Interviewer: The target is a CGGC domain-containing protein from Desulfatibacillum.

Target sequence: MEKIGIIRCEKNETTCPLVGCIKPIAGKAQAYKDYEDPQLMGVFTCRCPGDNVVELAGIMKKKGIEFIHFPTCLFSTKTEDGWASEPGGFCGKLPELMKAVHEATGLPVVAGTGHLPKGHIVEVVK

Starting minibinder: GEYEVEYLITADTKSELARQLRIVAERVGIPEKKARIAINSFLNKAKSDEEMKELMSNESSLSELISLFKKYGTKMEPIAKNRLRLTTIVN

Computed backbone of the complex, before any changes:
Amino acid sequence: MEKIGIIRCEKNETTCPLVGCIKPIAGKAQAYKDYEDPQLMGVFTCRCPGDNVVELAGIMKKKGIEFIHFPTCLFSTKTEDGWASEPGGFCGKLPELMKAVHEATGLPVVAGTGHLPKGHIVEVVK
Amino acid sequence: GEYEVEYLITADTKSELARQLRIVAERVGIPEKKARIAINSFLNKAKSDEEMKELMSNESSLSELISLFKKYGTKMEPIAKNRLRLTTIVN
Repeated sequence: MEKIGIIRCEKNETTCPLVGCIKPIAGKAQAYKDYEDPQLMGVFTCRCPGDNVVELAGIMKKKGIEFIHFPTCLFSTKTEDGWASEPGGFCGKLPELMKAVHEATGLPVVAGTGHLPKGHIVEVVK
Repeated sequence: GEYEVEYLITADTKSELARQLRIVAERVGIPEKKARIAINSFLNKAKSDEEMKELMSNESSLSELISLFKKYGTKMEPIAKNRLRLTTIVN
């Protein structure tokens, strides 16, 4: 059983209930397809520019979370033809946040949840 | 500090594989011309998308791609019939 944490962004907190990020966990789909039995164990909101991220990711680690995911919308956008990596998403510092979370926790940090653009290459900092 | 970036490629067609490999090659600093030549060399070994997926699980068939990515600091590993793991170390 892989214990999954999600770090969502405040920018869409009032408009997105995370169904697209969470529902694929049960189906082992999208960014979760290589897990044996993924279970969501925690979620928190990154407060832009992310000063709260390292501390809360550390709590996730202490509470037994084993993999940390950032949502697809941070690096992709919904278009009329589906989700696309161009022109990107609404987080301009995702690589830095992924690095900081990995350095603080030692955990694998994954860029992606659901709605991955077609042909998207899942990136993991580990 | 030093960390890894892992790129997980999953492809069902030659077009998908070519696109994904070109993207990773660019991100890890492989010149476009060198990447294009090595990618096409691999794809030309396969007569179909199904044969391509079989060859993706075979290190001998991937040898030119493995050597090219290794030269630019990136390890390439077959991990399933249609899947590759590319790992680069960032300092």

Designer: All structures and binding outcomes here are predictions, and none has been measured.

Interviewer: What does S67Y do, in the binder's fourth helix?

Designer: It is predicted to be harmless, with no real gain either. Neither serine nor tyrosine keeps in touch with the target, so the larger ring apparently has nothing to offer there. The starting design remains the current lead.

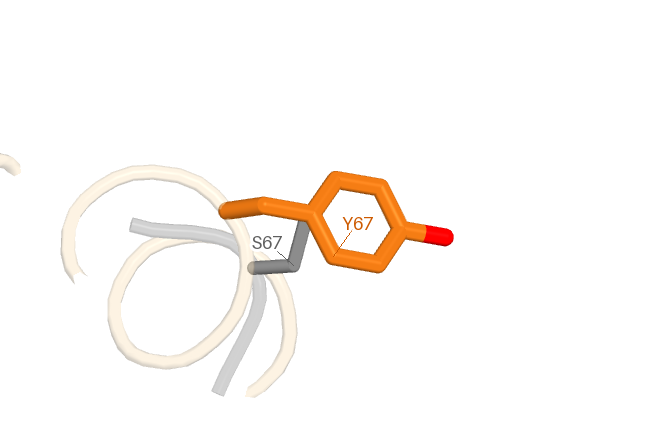
S67Y, with no target residue near enough to draw; close-ups show the old side chain in gray, the new in orange and target residues in blue. In every panel, a dashed line is a polar contact in that particular model; the discussion ignores those that don't recur across predictions.

Interviewer: And E6G, in the binder's first strand?

Designer: That comes out behind in the prediction. Glu6 pairs its backbone with target Val124, while its side chain lies against target Lys126 and forms a salt bridge with it. With glycine, no reliable pose emerges. Losing the charge may matter, and glycine's flexibility could also loosen the strand.

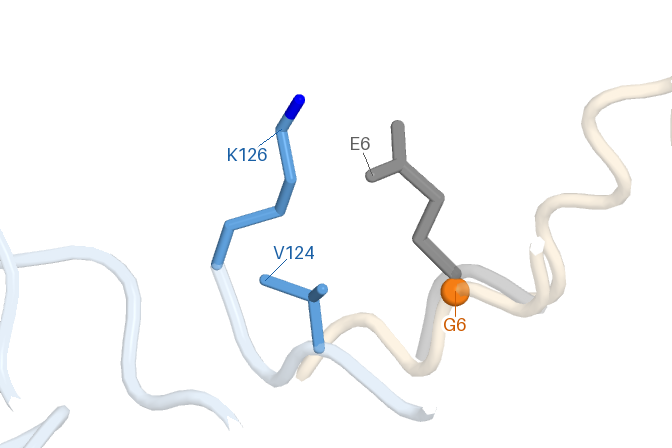
E6G laid onto the earlier design's pose, beside target Val124 and Lys126.

Interviewer: What about E6T?

Designer: It is predicted to be harmful, and again the binder has no dependable placement. Threonine usually suits strands, so flexibility alone is an unlikely explanation. Like glycine, it has no negative charge to offer target Lys126.

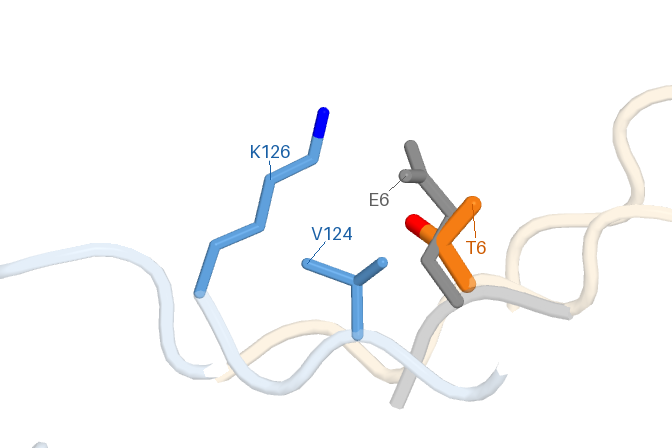
E6T with target Val124 and Lys126.

Interviewer: How does E16Q fare, in the binder's first helix?

Designer: This variant comes out ahead in the prediction and becomes the current lead. The change swaps an acid for a neutral amide of similar size. Neither residue holds a steady contact with the target at this stage, so the contacts don't explain the gain.

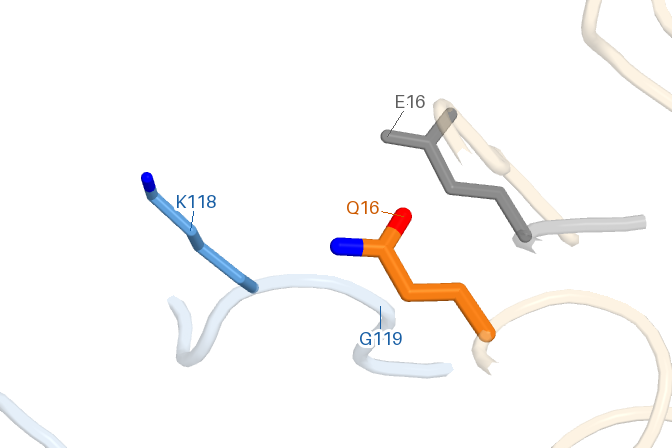
E16Q with target Lys118 and Gly119.

Interviewer: Further along that helix, what about R27K?

Designer: The prediction puts it far ahead, so the current lead now carries E16Q+R27K. Arginine and lysine both form a salt bridge with target Glu123. Lysine's smaller charged tip may fit more easily, but the contacts show no difference that accounts for so large a gain.

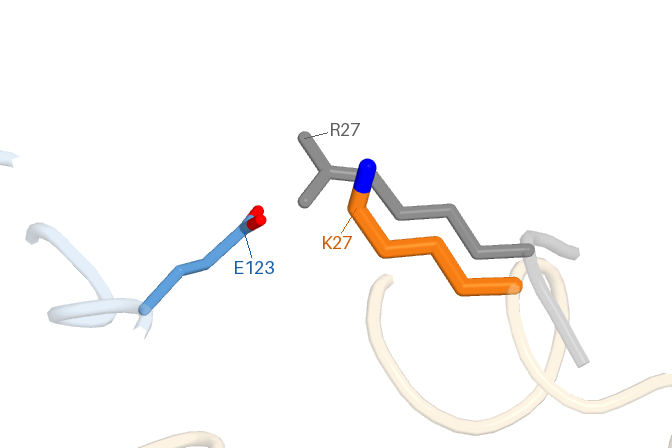
R27K with target Glu123.

Interviewer: What happens with E6W?

Designer: It is predicted to be very harmful. Tryptophan keeps the backbone bond to target Val124 and still touches Lys126, but loses the salt bridge and the packing against Val124. Binder Gln20 also loses its hydrogen bond to the backbone of target Gly119. Bulk seems a poor substitute for charge.

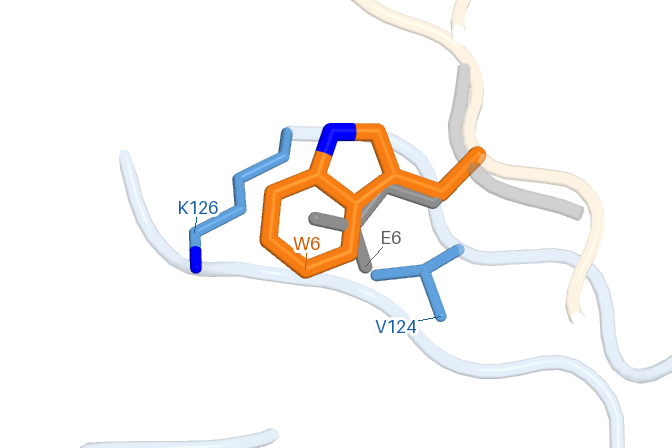
E6W with target Val124 and Lys126.

Interviewer: And T10W, further along the first strand?

Designer: It comes out far behind in the prediction. Threonine hydrogen-bonds to target Lys33, whereas tryptophan only leans against it. Binder Ile9 also loses contact with target Ile121, and binder Gln20 its bond to Gly119. The large ring probably pushes this end of the interface out of place.

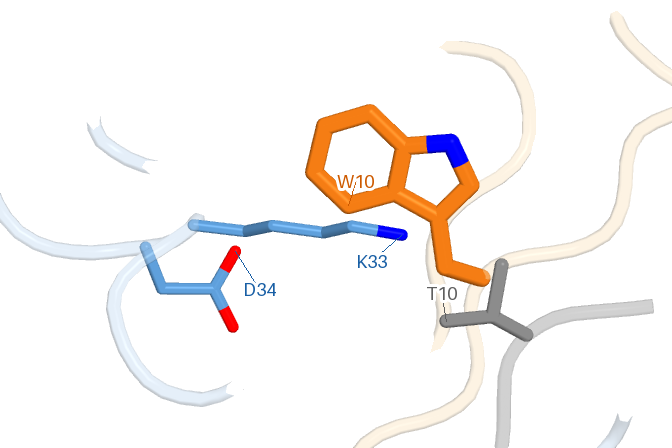
T10W with target Lys33 and Asp34.

Interviewer: How about E6N?

Designer: The predicted effect is strongly harmful. Asparagine keeps both the backbone bond and the packing with target Val124 but, shorter and uncharged, no longer engages Lys126. Binder Tyr3 gains a contact with target His102, which evidently doesn't compensate.

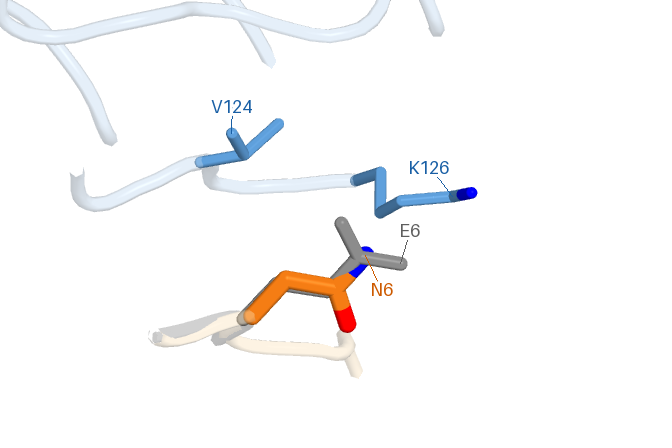
E6N with target Val124 and Lys126.

Interviewer: What does L8Y do, in the same strand?

Designer: It falls behind the current lead in the prediction. The backbone bond to target Val122 survives, but where leucine nestles against that valine, tyrosine rests on Val124 instead. This suggests that a compact aliphatic side chain fits Val122 better than a long aromatic one.

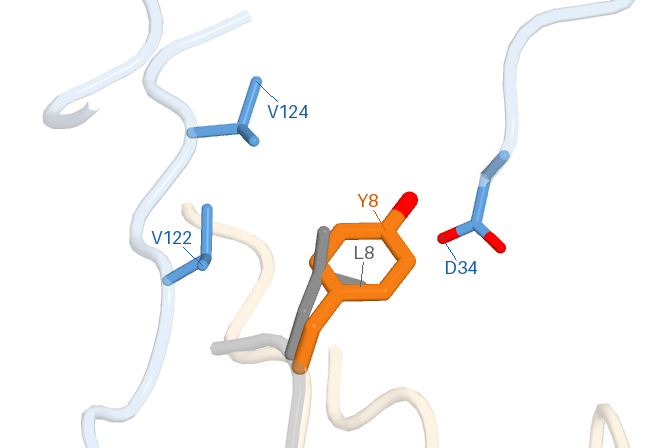
L8Y with target Asp34, Val122 and Val124.

Interviewer: And next door, I9V?

Designer: That is predicted to be very harmful. Valine is just one carbon smaller, and both residues touch target Ile121, so the contacts leave the drop unexplained. The fit may be looser in this particular design.

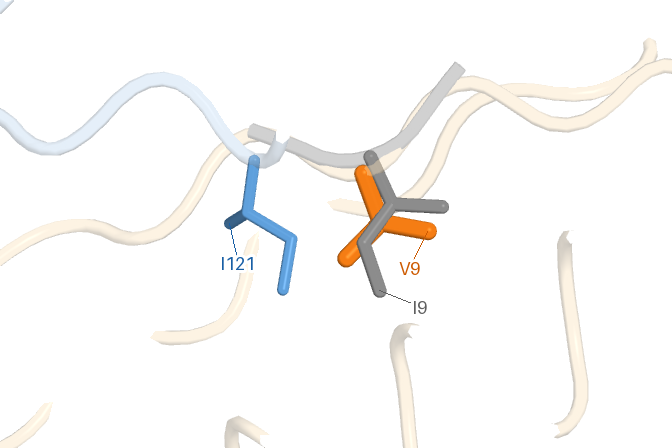
I9V with target Ile121.

Interviewer: Back in the first helix, what about Q20L?

Designer: It comes out far ahead in the prediction and joins E16Q+R27K in the current lead. Glutamine touches target Gly119 and Ile121 and hydrogen-bonds to the Gly119 backbone. Leucine gives up that bond but covers Gly119, His120 and Ile121, probably a better match for a patch with an exposed hydrophobic side chain.

The surroundings shift too. Binder Thr10 gains hydrogen bonds with target His120, including a backbone pairing that extends the strand contact, and binder Val5 now meets target Glu123. Meanwhile, binder Ile9 eases away from Ile121, and binder Lys27 loses its salt bridge to Glu123.

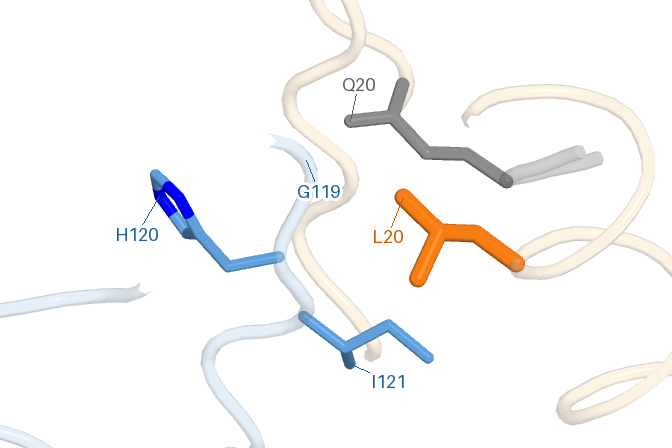
Q20L with target Gly119, His120 and Ile121.

Interviewer: What does E6R do to this design?

Designer: It lands far behind in the prediction. The backbone still pairs with target Val124 and the side chain still touches Lys126, but the salt bridge gives way to neighbouring positive charges, which likely repel each other.

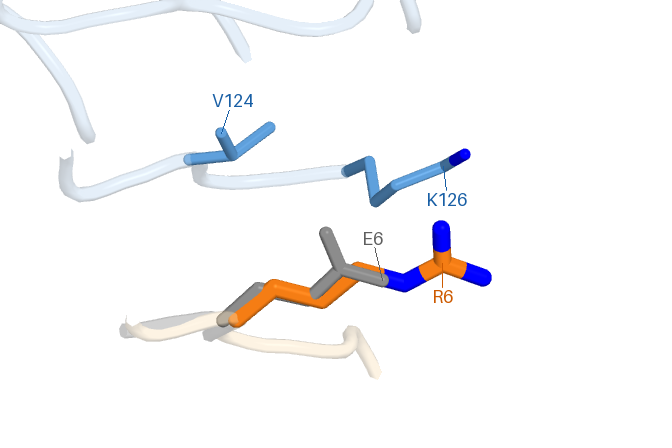
E6R with target Val124 and Lys126.

Interviewer: And I9V, now alongside Leu20?

Designer: This time it is predicted to be harmless, about level with the current lead, which keeps Ile9. Either residue only grazes target His120 and Ile121. With binder Leu20 covering that patch, the missing carbon may matter less. The same change can fare differently once its neighbours change.

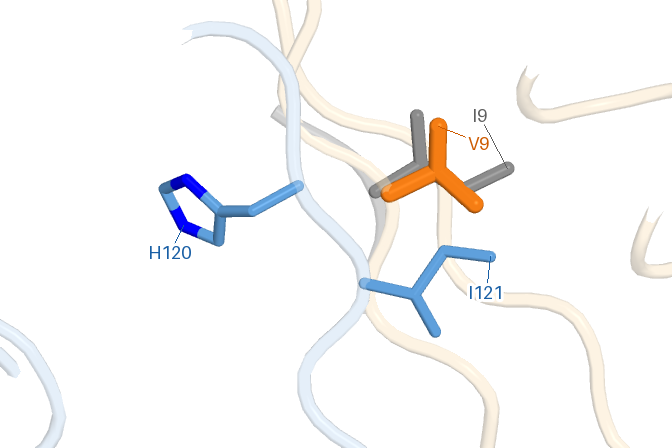
I9V with target His120 and Ile121.

Interviewer: How does E6K fare?

Designer: The prediction marks it as very harmful, and it yields no trustworthy pose. Lysine would put a positive charge where glutamate bridges to target Lys126. Every replacement tried here removes the negative charge, which is the simplest explanation for their shared decline.

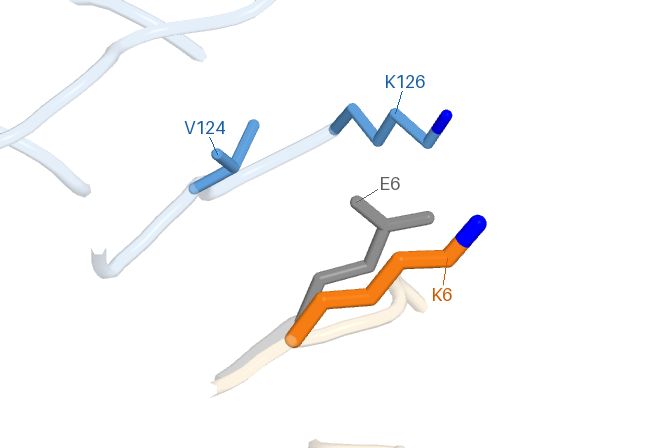
E6K with target Val124 and Lys126.

Interviewer: What about L20S?

Designer: It comes out far behind in the prediction. Serine hydrogen-bonds to the backbone of target Gly119, as glutamine did, and still touches Ile121, but loses leucine's packing against Gly119 and His120. Both polar residues make that bond and both trail leucine, so hydrophobic coverage appears to be worth more.

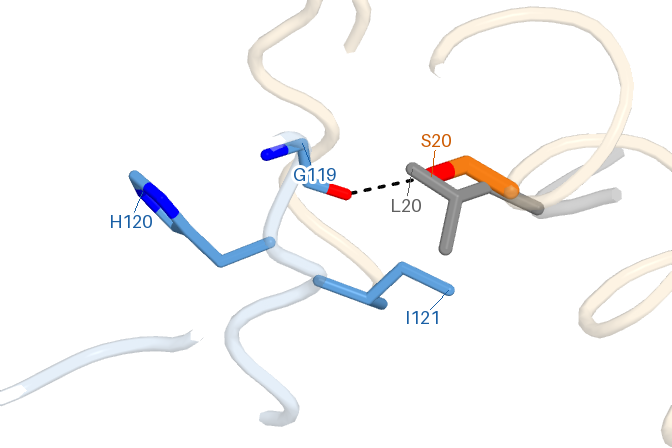
L20S with target Gly119, His120 and Ile121.

Interviewer: And I9N?

Designer: It is predicted to be highly harmful, with no convincing placement on the target. Ile9 only brushes target His120 and Ile121, so lost contacts explain little. Since valine is tolerated in this design, the position may need a hydrophobic, strand-favoring residue to support the binder's own structure.

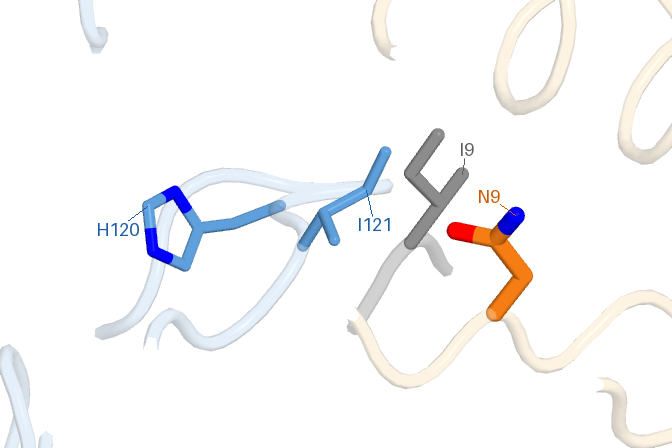
I9N with target His120 and Ile121.

Interviewer: Which design is best overall?

Designer: The one carrying E16Q+Q20L+R27K. It comes out far ahead of the start in the prediction, and its interface is modelled with confidence.

Final sequence: GEYEVEYLITADTKSQLARLLRIVAEKVGIPEKKARIAINSFLNKAKSDEEMKELMSNESSLSELISLFKKYGTKMEPIAKNRLRLTTIVN

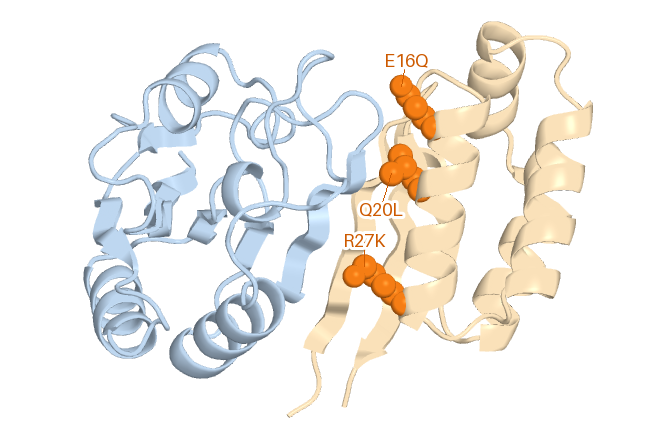
The final complex, with the target in pale blue, the binder in pale orange and side chains that differ from the start as orange spheres.

Interviewer: What does this target want from a binder?

Designer: The predictions favor a strand laid along the target's C-terminal strand, with the backbones of binder Glu4, Glu6, Leu8 and Thr10 bonded to target Lys126, Val124, Val122 and His120, respectively. On the binder, they favor glutamate at position 6 for its salt bridge to Lys126, leucine at 8 against Val122, isoleucine or, alongside Leu20, valine at 9, and the small, polar threonine at 10.

In the binder's first helix, they favor leucine at 20 over target Gly119, His120 and Ile121. Glutamine at 16, which ends up touching Gly119, and lysine at 27 are also preferred, for less clear reasons.

Other contacts go untested. Binder Tyr3 sits against target Lys99, His102 and Val125, binder Tyr7 and Ile23 help cover Ile121, and binder Arg83 forms a salt bridge with target Asp34, though close to the like charge of Lys33.

The predictions argue against neutral or positive residues at binder position 6, bulky aromatics at 8 and 10, and polar side chains at 9 and 20.